Scientist: An isoleucine stands just ahead of the glycine-rich tail of ThiS, a bacterial sulfur carrier protein, and this nanobody sits against it.

The target is: MMELTVNGKKQQFENVSNIIDLLNALEIQRDQVAVMVNGDVIRRADHPTTQLHDGDAVEIITIVGGGA

The starting binder is: QVKLEESGGGLVQAGGSLRLSCAASGRTFSITAMGWFRQTPGKERELVAAIIIVIDEKHYADSVKGRFTISRDNAKSTVYLQMNSLKPEDTAVYYCAAQLLGEMGHYWGPGTQVTVSS

Co-folded model of the target and the binder:
């Protein structure tokens, strides 16, 4: 169980260890986003190897998802 | 809060060009991405072009690659869509969209009609 703040919202995840796991859990296509972790932009090539930790702040930047 | 307002739509002959503008106002310093979508009656909005500002990366739908160019003016919080070699299939309402830091959803403009006659 890991708690992350994703785009300003705290959420719990059970099977998430890296950025790709998070994107899959959120049903977000990898090639259509940018990701920041704790204020740092993470290159797309580094997403599979970038580990996430409890309490991390993640910003997922996409122009193709969710609407208000 | 962010407000988006599109301009530049209209009627144009096939093969012609139009340039759309989208001006953002409000909390523009928090904008992380901006883009253009289009919609025809009975279909979902589809992505046309977008800029992910934080990585300076541009994306285009396959149907518009080589014909449309997205750009932005950092000083004015404005994005542009240069549409060249227009086809009747490009006829749609074009919407500007923006995403802000700390928010998952998008802000939308009211849309501008583009009509391409054969």
């Amino acid at each position: 169980m890991m708690e992350l703040t994703v785009n300003g919202k705290k959420q719990q995840f059970e099977n998430v260890s890296n950025i790709i796991d998070l994107l899959n859990a959120l049903e977000i296509q990898r090639d259509q986003v940018a990701v920041m972790v704790n204020g740092d932009v993470i290159r797309r090539a580094d997403h599979p190897t970038t580990q996430l930790h409890d309490g991390d702040a993640v910003e997922i930047i996409t122009i193709v998802g969710g609407g208000a | 809060q962010v407000k988006l307002e599109e301009s530049g739509g209209g009627l144009v002959q096939a093969g012609g060009s139009l340039r759309l503008s989208c001006a953002a106002s409000g909390r523009t310093f928090s904008i992380t991405a901006m883009g253009w979508f289009r919609q025809t009656p009975g279909k979902e909005r589809e992505l046309v072009a977008a800029i992910i500002i934080v990585i300076d990366e541009k994306h285009y739908a396959d149907s518009v690659k080589g014909r449309f160019t997205i750009s932005r003016d950092n000083a004015k919080s404005t994005v542009y869509l240069q549409m060249n070699s227009l086809k009747p299939e490009d006829t749609a309402v074009y919407y500007c969209a923006a995403q802000l830091l700390g928010e998952m959803g998008h802000y939308w403009g009211p849309g501008t009609q583009v009509t391409v006659s054969s």

Numbering is sequential along each chain. What does the site look like?

Colleague: The structures and outcomes here are all computed, with no assay behind them. That isoleucine is the target's Ile63, in a short helical turn with Val64 and Gly65. A strand carrying Glu59, Ile60 and Ile61 leads into it through Thr62. The binder's CDR3 lies along that strand, while framework residues Phe37 and Leu47 meet the turn. Each step is compared with the parent, the best design so far.

Scientist: I need a binder at least as good as the parent. Does V54Q, in CDR2, clear that bar?

Colleague: Yes, it is predicted to surpass it by far. Val54 rests against the target's Ile61. With Gln54 the binder repositions, and the new side chain lies against the target's Val41 and hydrogen-bonds to the backbone of Gly39 and Val41. Elsewhere, the binder's Thr32 reaches the target's Met36, and its Glu57 gives up a salt bridge to Arg44. An amide can satisfy exposed backbone as valine cannot, which probably contributes, along with the new pose. This becomes the parent.

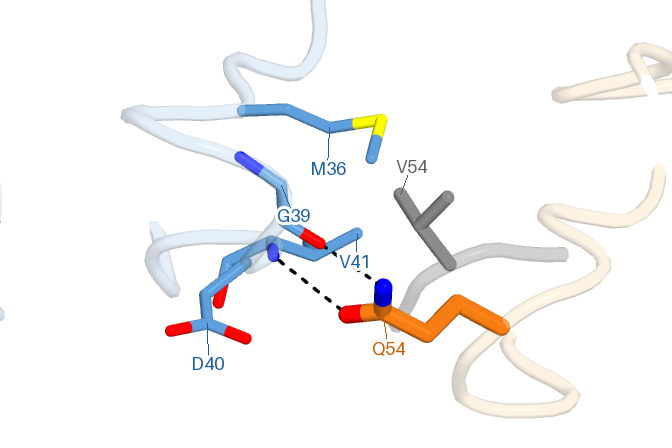
V54Q near the target's Met36, Gly39, Asp40 and Val41, with the old binder laid onto the new pose, the old side chain gray, the new one orange and target residues blue. Throughout, dashed lines are the polar contacts of just the one model drawn; the text goes by what most predictions agree on, which may be fewer bonds.

Scientist: Is E103Q, in CDR3, an upgrade?

Colleague: No, it's a predicted sideways move. Both residues hydrogen-bond to the target's Asn7 through their own backbone, so removing the side chain's charge seems to matter little. The parent stays.

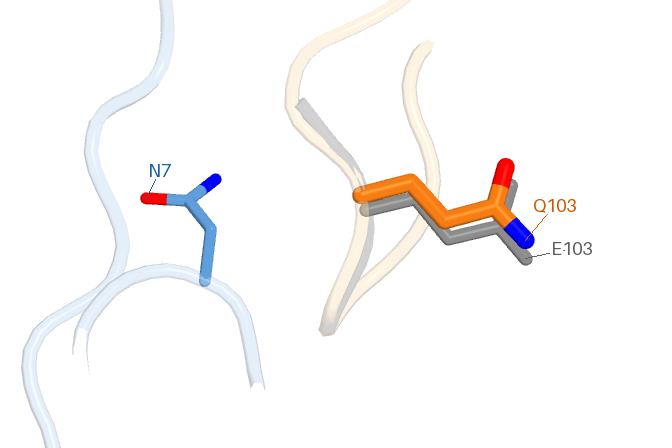
E103Q beside the target's Asn7.

Scientist: Gain, loss or no change from I55R/G102D?

Colleague: A large predicted loss. In CDR2, Arg55 keeps isoleucine's contact with the target's Val41 and adds a salt bridge to Asp40. In CDR3, Asp102 keeps glycine's backbone hydrogen bond to the target's Glu59 and reaches Asn7 and Gly8, but brings a negative charge close to Glu59. The binder's Gln54 also loses its bond to Val41. Repulsion may outweigh the new contacts, though neither substitution can be blamed alone.

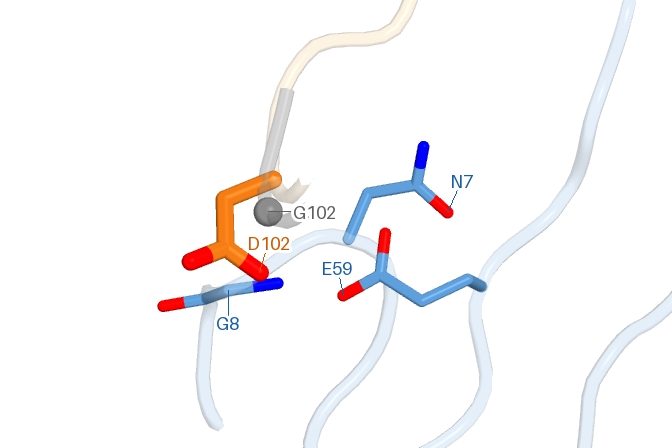
G102D with the target's Asn7, Gly8 and Glu59.

Scientist: Does the A98G/Q99V variant, changed in CDR3, hold on more tightly?

Colleague: Seemingly not; its predicted grip loosens greatly, and no reliable pose emerges. In the parent, Ala98 only grazes the target's Ile63, but Gln99 lies against Ile61 and hydrogen-bonds to Thr62 and the backbone of Ile60, Thr62 and Ile63. Valine's side chain cannot make those bonds, a plausible cause, though glycine may also loosen the loop.

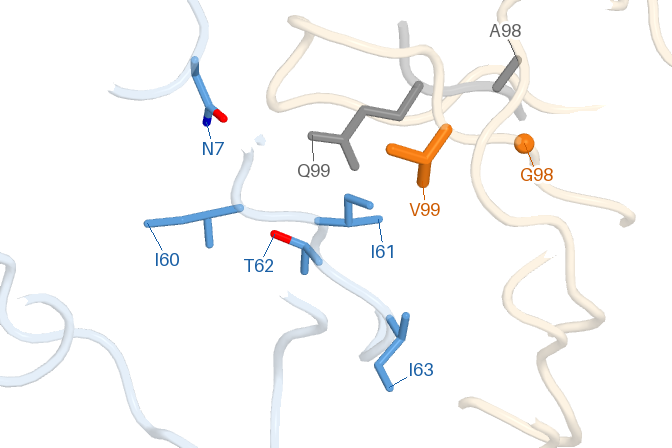
A98G/Q99V with the target's Asn7, Ile60, Ile61, Thr62 and Ile63.

Scientist: Does H106Y, toward the end of CDR3, at least match the parent?

Colleague: Yes, and in the predictions it surpasses it. His106 hydrogen-bonds to the target's Thr62 and touches Ile63. Tyr106 does both, extends to Gly67, and hydrogen-bonds to the backbone of Ile63 and Gly67. The larger ring appears to bridge the turn and the tail better. It is carried forward.

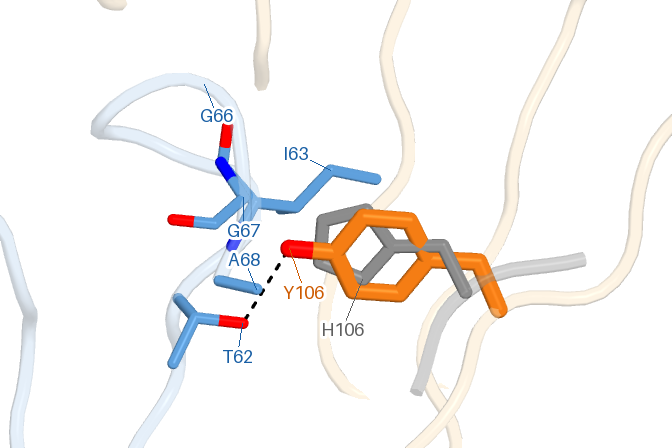
H106Y with the target's Thr62, Ile63, Gly66, Gly67 and Ala68.

Scientist: Is T32L/G102R an upgrade?

Colleague: Yes, it's a predicted upgrade. In CDR1, Leu32 keeps threonine's contacts with the target's Met36 and Ile61 and also reaches Glu59. Arg102 retains the backbone bond to Glu59 and adds contact with the target's Gly8. Leucine should suit the greasy Met36 and Ile61, and a positive charge may be welcome near Glu59, although no salt bridge appears. The credit can't be divided, and both enter the parent.

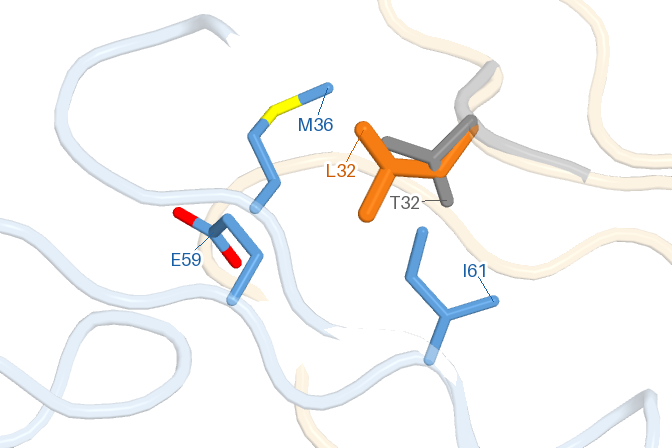
T32L with the target's Met36, Glu59 and Ile61.

Scientist: Gain, loss or no change from L32D/L101M?

Colleague: A loss, as computed. Asp32 still touches the target's Met36 and Ile61, but sets a carboxylate against those nonpolar side chains and near the like charge of Glu59. In CDR3, Met101 only brushes Glu59, where leucine makes firm contact. The aspartate looks the poorer chemical fit, but either could contribute.

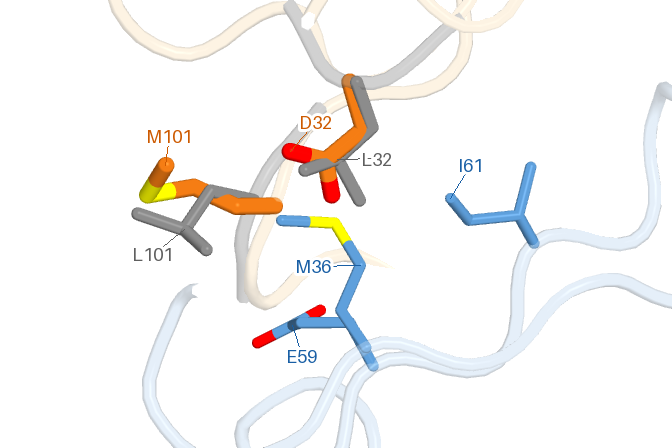
L32D/L101M with the target's Met36, Glu59 and Ile61.

Scientist: Does G35N, at the end of CDR1, give a tighter hold?

Colleague: Seemingly not; the modelled grip is much looser. Gly35 hardly meets the target's Ile63, and Asn35 hardly meets Thr62, yet the whole binder shifts. Its Phe37 loses the target's Ile63 and Gly66, and Ile63 moves against the binder's Leu47, Ile52 and His59. Glycine may be valuable for the space it leaves.

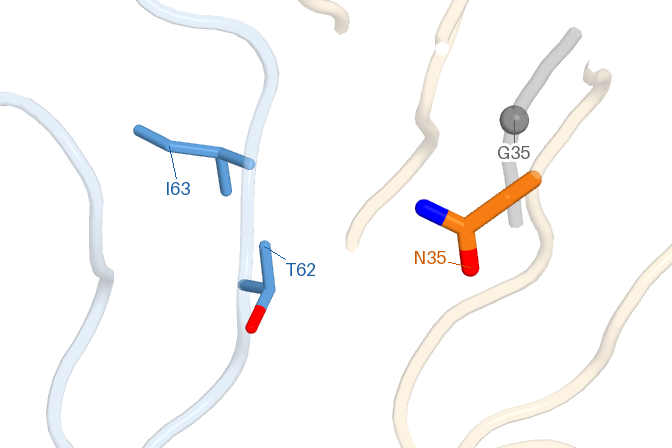
G35N beside the target's Thr62 and Ile63.

Scientist: Does G35R clear the bar the parent sets?

Colleague: No, it is predicted to fall far short. Unlike glycine, Arg35 presses against the target's Thr62 and hydrogen-bonds to its backbone. But the pose shifts again, and the binder's Phe37 again loses Ile63 and Gly66. An extra bond apparently cannot pay for unseating Ile63.

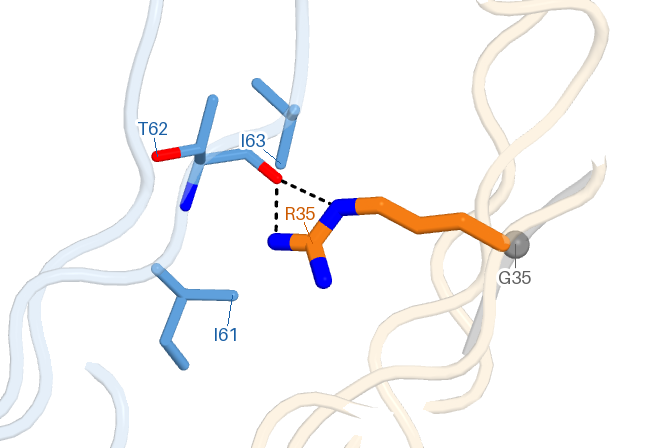
G35R with the target's Ile61, Thr62 and Ile63.

Scientist: Would L101V upgrade the parent?

Colleague: No, it computes as a sideways move. The shorter Val101 keeps only a glancing touch on the target's Glu59, so leucine's fuller contact seems to be worth little. That also points toward the aspartate in L32D/L101M, without proving it. Leu101 stays.

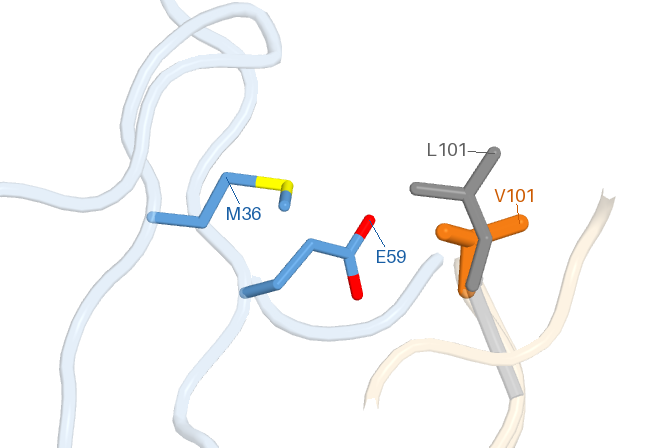
L101V with the target's Met36 and Glu59.

Scientist: And Y106D: gain, loss or no change?

Colleague: A large loss in predicted binding. Tyr106 covers the target's Ile63, Gly67 and Ala68 and hydrogen-bonds to Thr62 and nearby backbone. Asp106 keeps no stable contact at all. A short, charged side chain is presumably ill suited to this largely nonpolar surface.

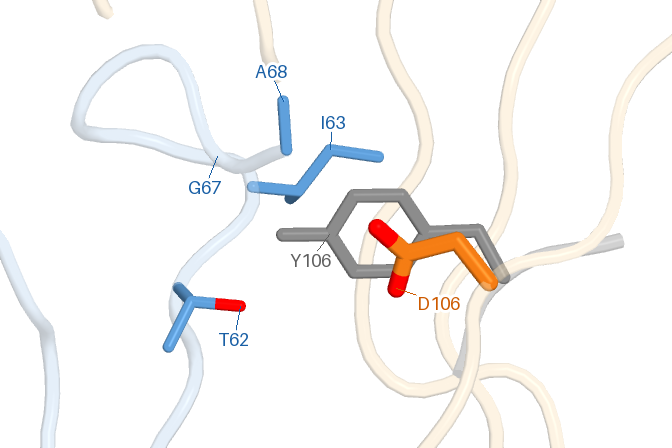
Y106D with the target's Thr62, Ile63, Gly67 and Ala68.

Scientist: Does the Q99Y variant grip more tightly?

Colleague: Seemingly not; predicted binding is far weaker, with no dependable pose. This time the binder's Gln99 is replaced on its own. Tyrosine can hydrogen-bond, but its rigid ring probably cannot fit where the slender amide meets the backbone of the target's Ile60, Thr62 and Ile63.

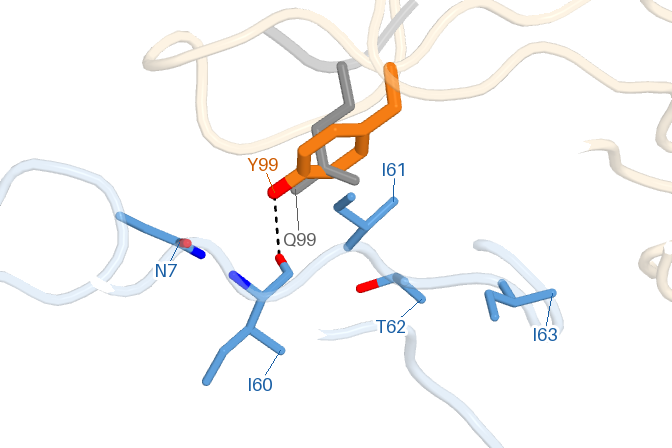
Q99Y with the target's Asn7, Ile60, Ile61, Thr62 and Ile63.

Scientist: Is Y106F at least as good as the parent?

Colleague: Yes, it is predicted to match it. Phe106 loses tyrosine's hydrogen bonds but lies against the target's Thr62, Ile63, Gly67 and Ala68. That suggests the ring's coverage supplies most of the benefit, and the hydroxyl is dispensable. With nothing gained, the parent keeps Tyr106.

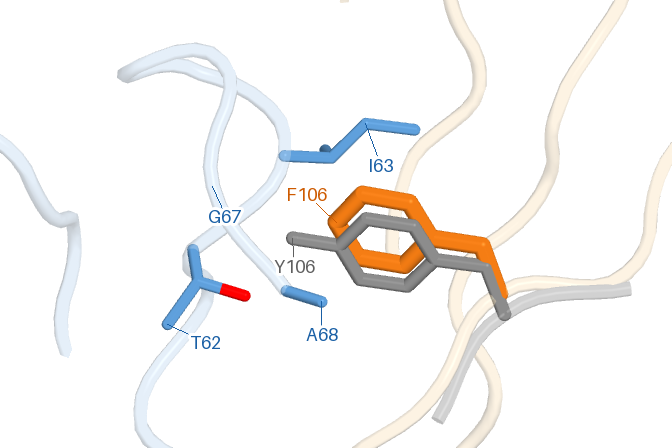
Y106F with the target's Thr62, Ile63, Gly67 and Ala68.

Scientist: Is A33Q/L101V an upgrade?

Colleague: No, it's a steep predicted downgrade, and the binder can't be placed with confidence. L101V alone is about neutral, so suspicion falls on A33Q, in CDR1. Ala33 sits just at the edge of contact with the target's Ile61 and Ile63, and a longer, polar side chain may well crowd them.

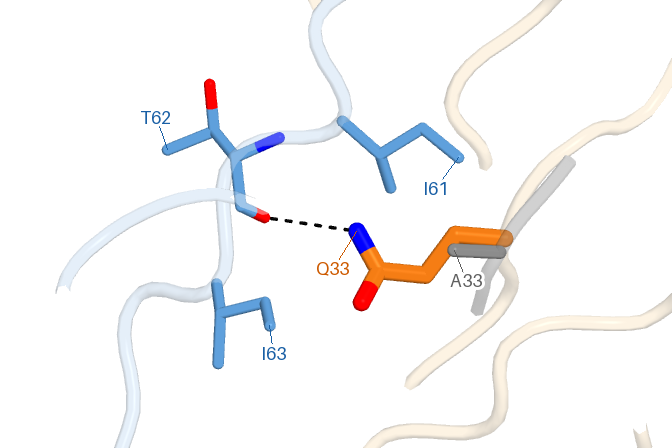
A33Q with the target's Ile61, Thr62 and Ile63.

Scientist: Gain, loss or no change from G35V/I55L?

Colleague: A large computed loss, again without a trustworthy pose. Valine adds bulk beside the target's Ile63, while leucine reshapes a side chain that leans on the target's Val41. The other substitutions at Gly35 make valine the likelier culprit, but this step doesn't separate the two.

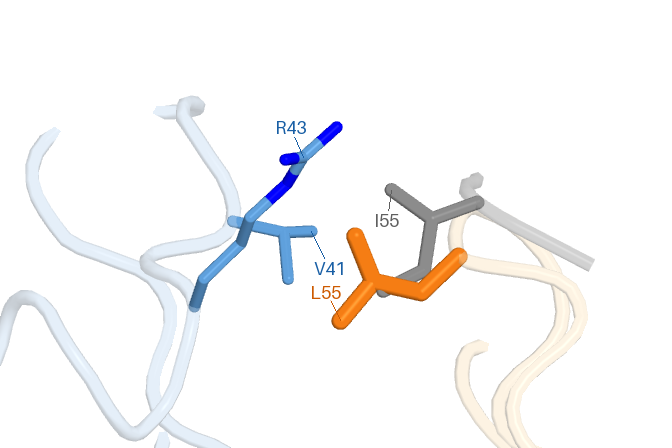
I55L with the target's Val41 and Arg43.

Scientist: Does L32I tighten the hold?

Colleague: Seemingly not; the predicted grip stays similar. Ile32 meets the target's Met36, Glu59 and Ile61, just as leucine does. This spot appears to accept either shape of branched, nonpolar side chain. The parent is unchanged.

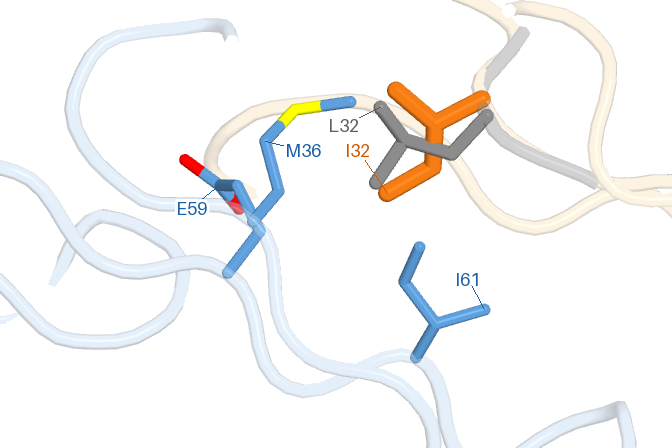
L32I with the target's Met36, Glu59 and Ile61.

Scientist: Does Y106M meet the parent's standard?

Colleague: No, it falls short in the predictions. Met106 keeps contact with the target's Ile63 and Ala68 but loses Thr62 and Gly67. Since phenylalanine manages without hydrogen bonds, what methionine lacks is probably the broad, flat face.

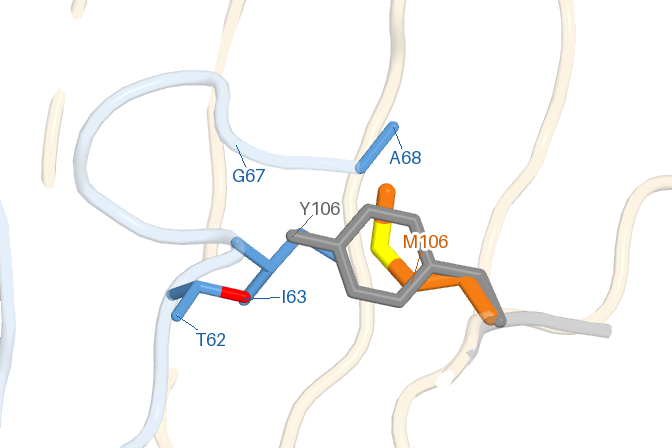
Y106M with the target's Thr62, Ile63, Gly67 and Ala68.

Scientist: Would Q99S count as an upgrade?

Colleague: No, it's a large predicted downgrade. Ser99 touches the target's Ile63, but glutamine's backbone bonds and its contact with Ile61 are gone. The binder's Ile52 picks up the target's Ala34 and Val41, evidently without compensating. Serine is polar but seems too short to reach along the strand.

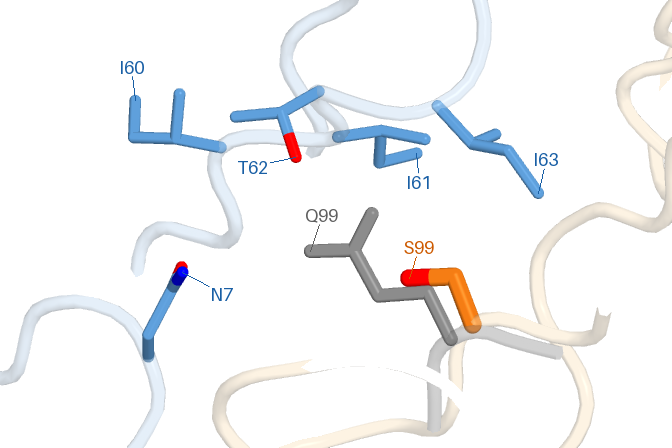
Q99S with the target's Asn7, Ile60, Ile61, Thr62 and Ile63.

Scientist: Gain, loss or no change from Y106P?

Colleague: A predicted loss. Like methionine, Pro106 touches the target's Ile63 and Ala68 but misses Thr62 and Gly67. The binder's Leu47 also slips off the target's Val64 and Gly65, though a few contacts appear elsewhere. Proline's small ring likely covers too little, and it may reshape the loop.

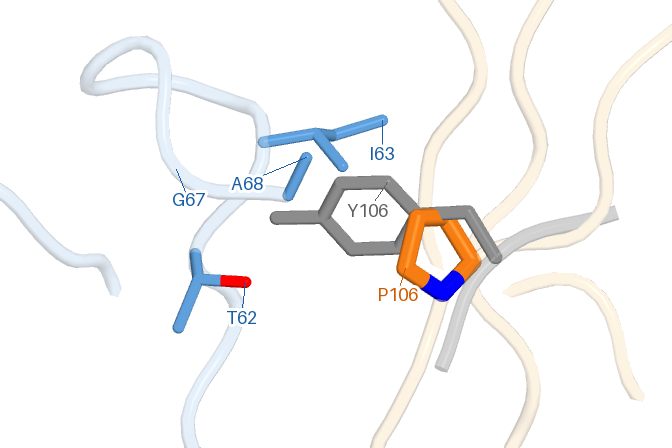
Y106P with the target's Thr62, Ile63, Gly67 and Ala68.

Scientist: Which design is best overall?

Colleague: The parent carrying T32L/V54Q/G102R/H106Y. It is predicted to bind far better than the starting nanobody, with a confidently modelled interface.

Its sequence is: QVKLEESGGGLVQAGGSLRLSCAASGRTFSILAMGWFRQTPGKERELVAAIIIQIDEKHYADSVKGRFTISRDNAKSTVYLQMNSLKPEDTAVYYCAAQLLREMGYYWGPGTQVTVSS

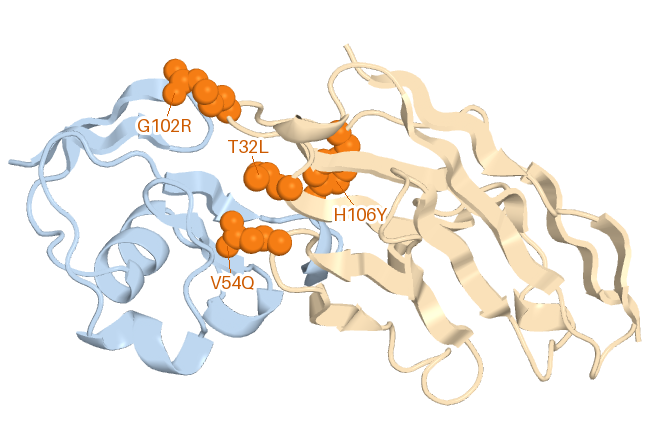
The whole final complex, with the target pale blue, the binder pale orange and the side chains that differ from the start as orange spheres.

Scientist: So what does this target want from a binder?

Colleague: The predictions favor glutamines that reach its exposed backbone: the binder's Gln99 for Ile60, Thr62 and Ile63, and Gln54 for Gly39 and Val41. They favor tyrosine or phenylalanine at binder position 106, spanning the target's Ile63 and tail, and leucine or isoleucine at 32, over Met36 and Ile61. Arg102 fits near the target's Gly8 and Glu59, though its own contribution is uncertain, and binder positions 101 and 103 tolerate modest changes.

The target's Ile63 and its turn appear to need room to settle against the binder's Phe37, Leu47 and Ala50, so keep Gly35 and probably Ala33 small. The predictions argue against replacing Gln99, giving up the aromatic ring at 106 and, less conclusively, placing acidic side chains near the target's Glu59.